Engineer: The target is an oxidoreductase molybdopterin binding domain-containing protein from Actinomycetes: MALLGDLARPTRLTVTALRAWPERDMDVSFECATSGVQRHRFRGPLLYDVLVAAGPAFGPAGRRDRLRFLITVTGLDGHLALLSWAEIDPDFCGAPVLLATWADGAPLDGPGPQLVVPQDRCGARHISGISAVRVAAHLPAPAG

The starting antibody Fv, numbered sequentially along each chain, is: VH: QITLKESGPTLVKPTQTLTLTCTFSGFSLDTNFIELSWIRQPPGKALEWLASIFKKDLKDYNPSLKSRLTVTKDTSKNQVVLTMTNMDPVDTATYYCAREDQTGFDYWGQGTLVTVSS VL: DIQMTQSPSSLSTSVGDRVTITCRASQDIYNLLAWYQQKPGKAPKLLIYDADKLQSGVASRFSGSGSGTDFTFTISSLQPEDVATYFCQQSLSDPITFGQGTKLEIK

Here is the predicted structure of the unmutated complex.
Amino acid sequence: MALLGDLARPTRLTVTALRAWPERDMDVSFECATSGVQRHRFRGPLLYDVLVAAGPAFGPAGRRDRLRFLITVTGLDGHLALLSWAEIDPDFCGAPVLLATWADGAPLDGPGPQLVVPQDRCGARHISGISAVRVAAHLPAPAG
Amino acid sequence: QITLKESGPTLVKPTQTLTLTCTFSGFSLDTNFIELSWIRQPPGKALEWLASIFKKDLKDYNPSLKSRLTVTKDTSKNQVVLTMTNMDPVDTATYYCAREDQTGFDYWGQGTLVTVSS
Amino acid sequence: DIQMTQSPSSLSTSVGDRVTITCRASQDIYNLLAWYQQKPGKAPKLLIYDADKLQSGVASRFSGSGSGTDFTFTISSLQPEDVATYFCQQSLSDPITFGQGTKLEIK
Repeated sequence: MALLGDLARPTRLTVTALRAWPERDMDVSFECATSGVQRHRFRGPLLYDVLVAAGPAFGPAGRRDRLRFLITVTGLDGHLALLSWAEIDPDFCGAPVLLATWADGAPLDGPGPQLVVPQDRCGARHISGISAVRVAAHLPAPAG
Repeated sequence: QITLKESGPTLVKPTQTLTLTCTFSGFSLDTNFIELSWIRQPPGKALEWLASIFKKDLKDYNPSLKSRLTVTKDTSKNQVVLTMTNMDPVDTATYYCAREDQTGFDYWGQGTLVTVSS
Repeated sequence: DIQMTQSPSSLSTSVGDRVTITCRASQDIYNLLAWYQQKPGKAPKLLIYDADKLQSGVASRFSGSGSGTDFTFTISSLQPEDVATYFCQQSLSDPITFGQGTKLEIK
């Protein structure tokens, strides 16, 4: 997968490379309209840890500058999910979102990394086969 | 100063196993975003990536060659070893070790030509 | 696998001329493309990374552009020491793949 956007350097990370970070095991439940409640066990690094290591280009305004940043996660099939930076940042929400390298005891080397959003009730943000993660500042909305 | 140097045999017979050693200095494989890779170039042909090794002894292999390749690390000697089984004349190539950081392969060894011939 | 196709395969031109080499990826690789120079009997030398960024210590006459699937490498004014083979490399996915190369010669 590619790391893109307002980072010190754009780069790539394979599932193998992602295993270089400390990994967490996590049991996750979510609802699927067609299949009912799904339960899965995932393993992988925190998205926060991986993205911080890539050097997000936060400005000098400290914590408030982080509020402008959005994380766009795109799958190989074109499925897309958004997260705010504050959602995963321990100074704010600190949600333990993972870039999974294992799912249900199987390695994800073939399919690619999967986004795990354990705080969500709906499974729609669990992007499979991640092709890109983009971190970018958004302009402030106009007053009014 | 970052350096890499390949060593090993220059002539191998068909069906034999090739073992090449990359001796490196000036950087650590215990760093995020750093990988050491084996890359070969048959005479007059494109470069072909073979394998990479990362921190925590993590490894990636070219899927087309994975059954024939093994990469190991000796951290006490700053060495990475490539083993390639069942050599064939089509495997005749210059074999390089190279470091990738986030820029691409910024440091290369000089390469070693390996000829596979009976 | 992501195929990298270069054009032209060889090029002969004069000192001082502008040289353009293209590289096409078989799928979107964003900006994860590098350009290398390789002289006979030598290891490749990284010139351009992230499609358009000049590696430290590389002459400013070399440049790159493009994103997605279509990329261009340019030498603004060819020098005698630029006789080499040039090739691109994608690093988005395994296997890492390289272009076939463009052999550059002086008339």

Analyst: None of these antibodies has been made or assayed, so structures and outcomes alike are predictions.

Engineer: What does heavy Thr103 to Trp do?

Analyst: It ranks worse, so the parent stays. In CDR-H3, the threonine rests against target Arg9. The tryptophan variant cannot be placed reliably on the target, so excess bulk is only a possible explanation.

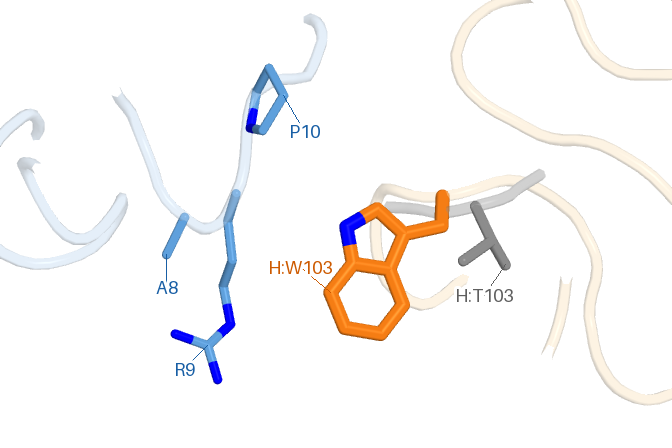
Heavy Thr103 to Trp, with the old side chain gray, the new one orange, and target Ala8, Arg9 and Pro10 blue. Throughout, dashed lines are the polar contacts of just the one model drawn; only those that persist from model to model count as bonds in the text.

Engineer: How about heavy Asn32 to Phe?

Analyst: That is predicted to improve binding and is carried forward. This CDR-H1 asparagine touches target Trp21, while phenylalanine also reaches Ala20. A ring probably suits that nonpolar patch better than an amide, even though heavy Thr103 loses target Arg9 and light Leu32 loses target Pro10.

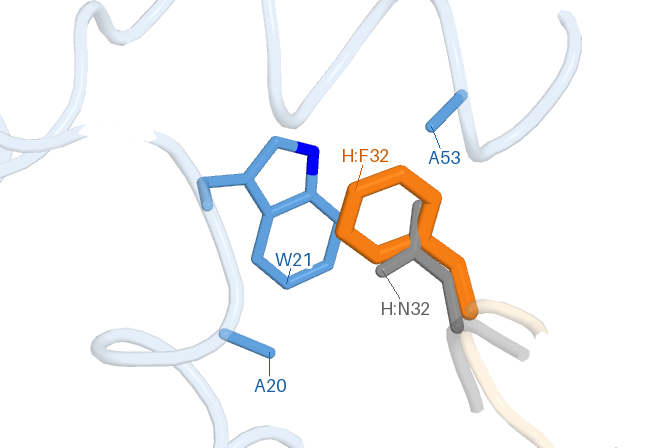
Heavy Asn32 to Phe, beside target Ala20, Trp21 and Ala53.

Engineer: And heavy Phe33 to Tyr with light Leu32 to Glu?

Analyst: The pair is far inferior by the score and is dropped. In the parent, heavy Phe33 nestles among target Thr11, Leu13, Trp21, Ala53 and Ala54, and light Leu32 meets target Ala2, Thr11 and Arg12. The variant has no dependable binding geometry. Both mutations put polar groups on nonpolar contact surfaces, a plausible cost, but this step cannot separate their effects.

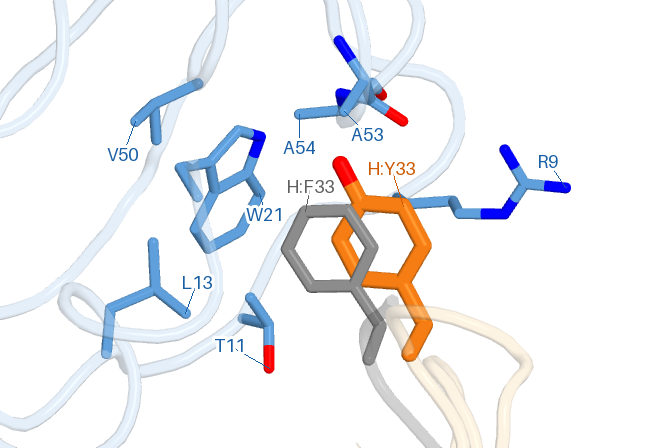
Heavy Phe33 to Tyr, overlaid on the parent's pose, among target Thr11, Leu13, Trp21, Ala53 and Ala54.

Engineer: What happens with heavy Leu58 to Gln?

Analyst: It is predicted to impair binding greatly, so leucine stays. From CDR-H2, leucine lies across target Thr16, Arg19 and Ala20, whereas with glutamine the modelled complex is uncertain. The side chains are similar in size, which suggests that nonpolar character matters here.

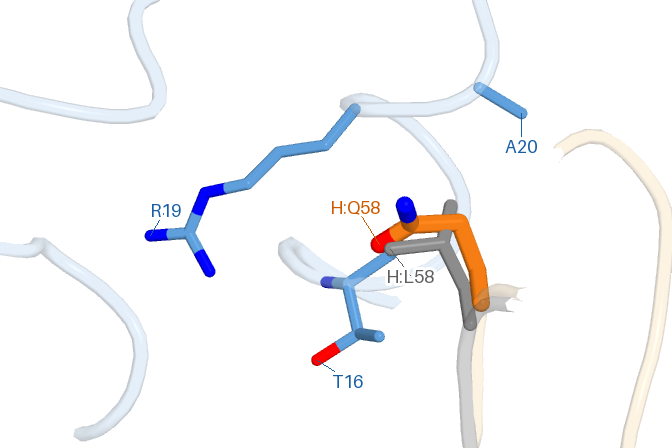
Heavy Leu58 to Gln, near target Thr16, Arg19 and Ala20.

Engineer: What about heavy Lys59 to Ser plus heavy Gly104 to Ala?

Analyst: This variant ranks far better and becomes the parent. Direct contacts do not explain it: heavy residue 59 only grazes target Thr16 either way, and neither version of heavy 104 holds a lasting contact. Elsewhere, heavy Phe54 gains target Ala17, while light Tyr30 loses target Ala2 and light Leu32 loses target Arg12. Alanine might stiffen CDR-H3, but its share is unknown.

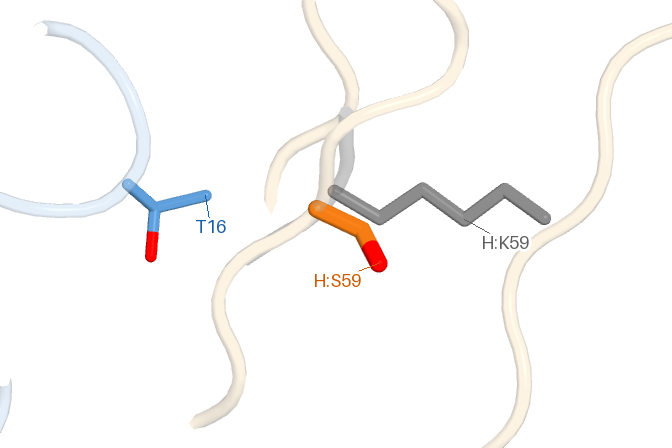
Heavy Lys59 to Ser, with target Thr16.

Engineer: How does heavy Glu100 to Leu fare?

Analyst: It is far superior by the score and is kept. This CDR-H3 glutamate forms a salt bridge with target Arg12, which leucine simply leans on. Heavy Gln102 gains a backbone-to-backbone hydrogen bond with that arginine, light Leu32 touches it again, and light Leu92 reaches target Met1. Heavy Glu35 and light Asp94 already pair with the arginine, so another carboxylate may cost more to strip of water than it repays.

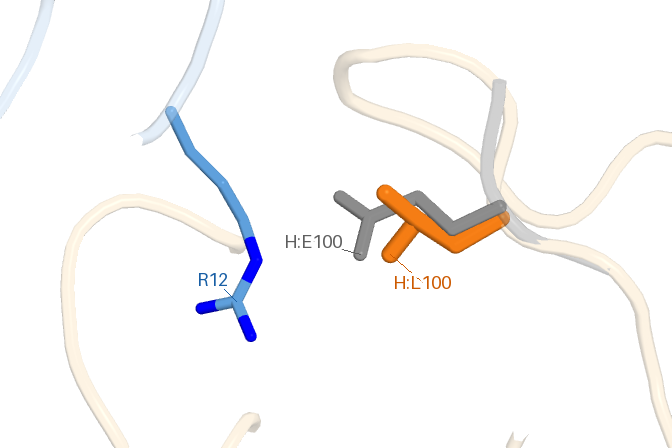
Heavy Glu100 to Leu, beside target Arg12.

Engineer: Take heavy Leu29 to Met, Phe32 to Tyr and Glu35 to Tyr together.

Analyst: The rank is about the same, and the parent is retained. Heavy residue 29 makes no consistent target contact in either form. Heavy Tyr32 keeps target Ala20 and Trp21 and adds Ala53, while heavy Tyr35 trades the salt bridge to target Arg12 for contact with Ala17. Heavy Lys56 gains a hydrogen bond to the target Ala20 backbone, but heavy Leu100 and Gln102 lose their contacts with the arginine. Gains and losses may cancel.

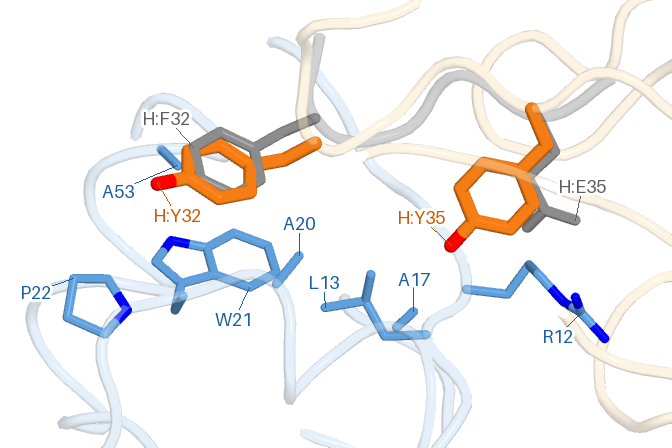
Heavy Phe32 to Tyr and Glu35 to Tyr, with target Arg12, Ala17, Ala20, Trp21 and Ala53.

Engineer: And heavy Ser59 to Glu with light Ser91 to Gly?

Analyst: Together they are predicted to impair binding, and neither is kept. Heavy residue 59 still only brushes target Thr16. In CDR-L3, light Ser91 hydrogen-bonds through its backbone to target Arg12, which glycine hardly touches. Heavy Leu100 and Gln102 lose their arginine contacts too, and light Tyr30 loses a hydrogen bond to target Ser131 while gaining Ala2. Glycine has the same backbone atoms, so its flexibility may be the trouble.

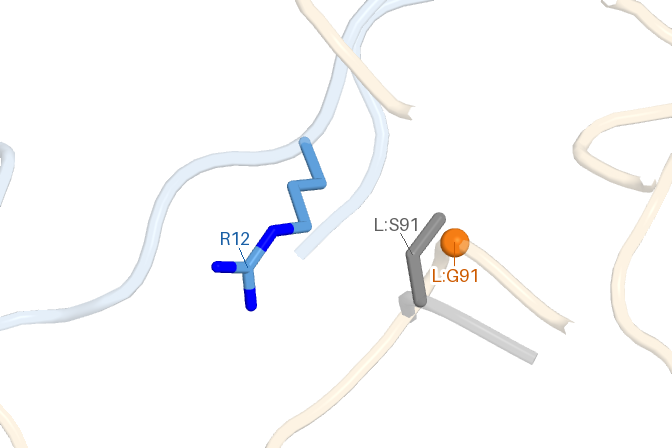
Light Ser91 to Gly, near target Arg12.

Engineer: What does heavy Thr103 to Trp do in the present parent?

Analyst: It ranks worse here too, so threonine remains. Threonine now touches target Thr11, and tryptophan adds Leu4. Heavy Gln102 picks up target Pro10 but loses its backbone bond with Arg12, and light Leu32 also leaves the arginine. The large ring seems to gain surface by disturbing its neighbours.

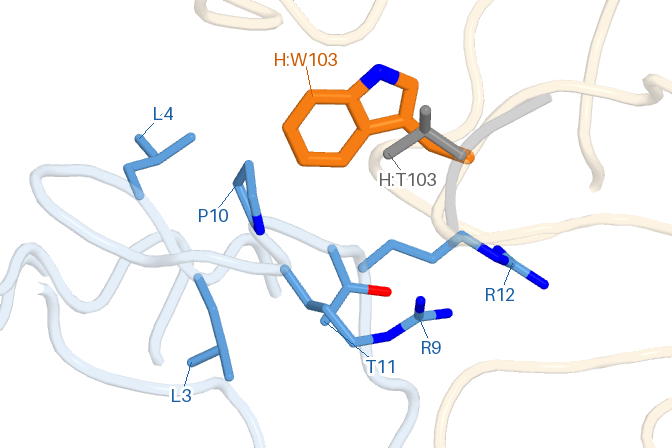
Heavy Thr103 to Trp, with target Leu4, Pro10, Thr11 and Arg12.

Engineer: How about heavy Ser59 to Tyr?

Analyst: Predicted binding is essentially unchanged, and serine stays. Both residues merely skim target Thr16, so the ring apparently has little to engage.

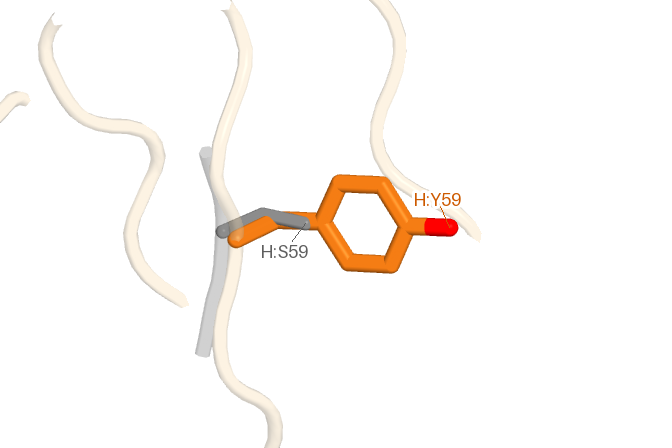
Heavy Ser59 to Tyr, with no target residue close enough to draw.

Engineer: And heavy Phe33 to Tyr alone?

Analyst: It is inferior by the score and is set aside. Tyrosine keeps the contacts of phenylalanine, adds target Leu3, and hydrogen-bonds to the backbone of target Val50. Those contacts do not account for the result, though burying a hydroxyl in this largely nonpolar pocket may cost more than the bond returns.

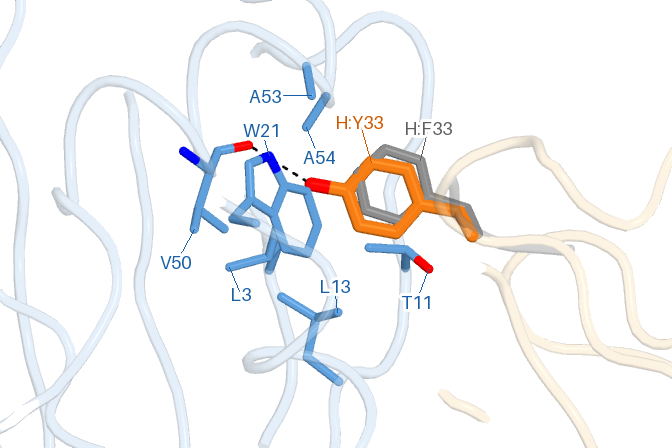
Heavy Phe33 to Tyr, among target Leu3, Leu13, Trp21 and Val50.

Engineer: What comes of heavy Phe54 to Leu, heavy Ser59 to Lys and light Asp94 to Asn?

Analyst: The combination is predicted to improve binding and becomes the parent. In CDR-H2, heavy residue 54 shifts from target Thr16 to Ala17, while heavy 59 stays marginal. Light Asn94 replaces a salt bridge to target Arg12 with a hydrogen bond, and light Leu92 gains a backbone-to-backbone bond with target Met1. A neutral partner may suffice for the arginine, but no single mutation can be credited.

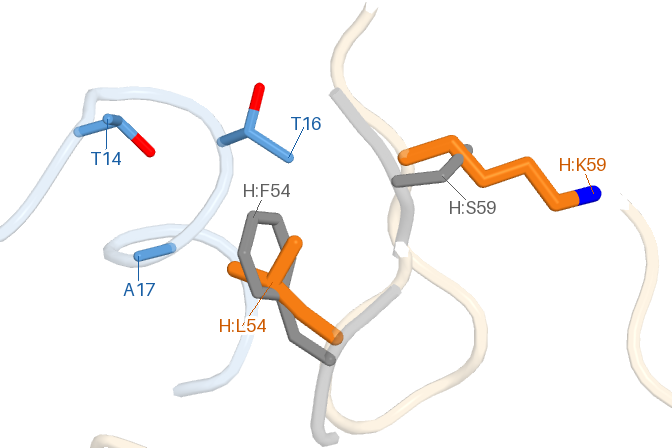
Heavy Phe54 to Leu and Ser59 to Lys, near target Thr14, Thr16 and Ala17.

Engineer: What about light Tyr30 to Trp?

Analyst: It is roughly level by the score, so tyrosine stays. Either CDR-L1 ring lies against target Leu4 and Ala132 and hydrogen-bonds to Ser131. Tryptophan moves some packing from target Ser131 to Thr74, with no evident benefit.

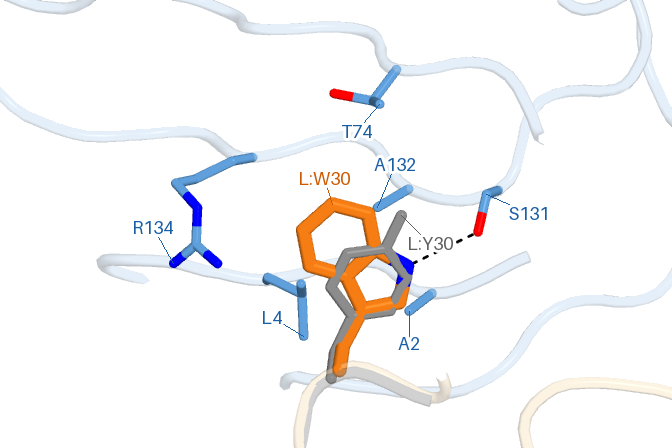
Light Tyr30 to Trp, with target Leu4, Thr74, Ser131 and Ala132.

Engineer: And heavy Asp60 to Asn, light Asn94 to Gln and light Ile96 to Leu?

Analyst: That step ranks worse and is not adopted. Heavy Asn60 preserves the hydrogen bonds to target Thr14 and Thr16 and removes a negative charge near target Asp109. However, light Gln94 gives up the bond to target Arg12 to touch Thr14, and light Leu96 scarcely reaches the arginine that isoleucine rests on. Light Leu32 loses it too, and the backbone bonds from heavy Gln102 to target Arg12 and light Leu92 to target Met1 disappear. A looser fit around the arginine is a likely cause.

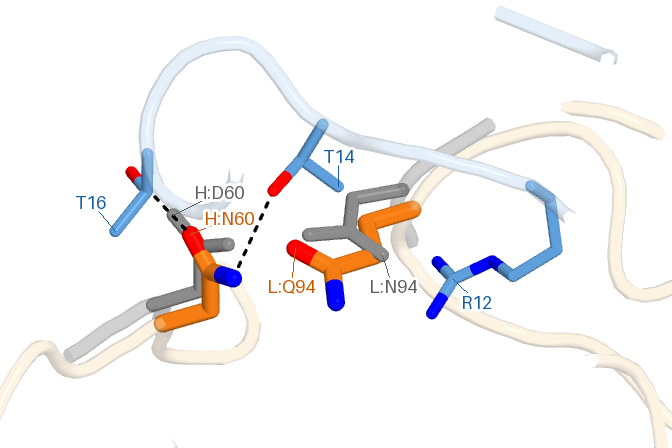
Heavy Asp60 to Asn and light Asn94 to Gln, with target Arg12, Thr14 and Thr16.

Engineer: Which design ranks highest overall?

Analyst: The one that differs from the start by heavy Phe32, Leu54, Leu100 and Ala104, and light Asn94. It ranks far better than the start and has a confidently predicted interface: VH: QITLKESGPTLVKPTQTLTLTCTFSGFSLDTFFIELSWIRQPPGKALEWLASILKKDLKDYNPSLKSRLTVTKDTSKNQVVLTMTNMDPVDTATYYCARLDQTAFDYWGQGTLVTVSS VL: DIQMTQSPSSLSTSVGDRVTITCRASQDIYNLLAWYQQKPGKAPKLLIYDADKLQSGVASRFSGSGSGTDFTFTISSLQPEDVATYFCQQSLSNPITFGQGTKLEIK

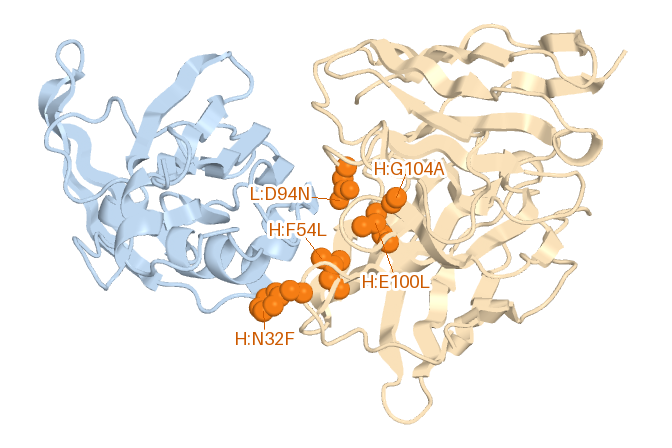
The whole final complex, with the target pale blue, the binder pale orange, and side chains that differ from the start as orange spheres.

Engineer: So what does this target want from a binder?

Analyst: The predictions favor enclosing target Arg12 without crowding it with acids. Heavy Glu35 supplies a salt bridge, heavy Leu100 and light Leu32 and Ile96 provide nonpolar walls, and light Asn94 joins the backbones of light Ser91 and heavy Gln102 in hydrogen bonding.

Around target Ala20 and Trp21, they favor phenylalanine at heavy 32 and 33 and leucine at heavy 58. Heavy Asp60 offers hydrogen bonds to the target threonines, light 30 accepts tyrosine or tryptophan, and heavy 59 seems permissive. Heavy Leu54, heavy Ala104 and light Asn94 are supported only in combinations.

They disfavor a hydroxyl on the heavy 33 ring, an amide at heavy 58, tryptophan at heavy 103, and combinations that loosen the hold of CDR-L3 on the arginine.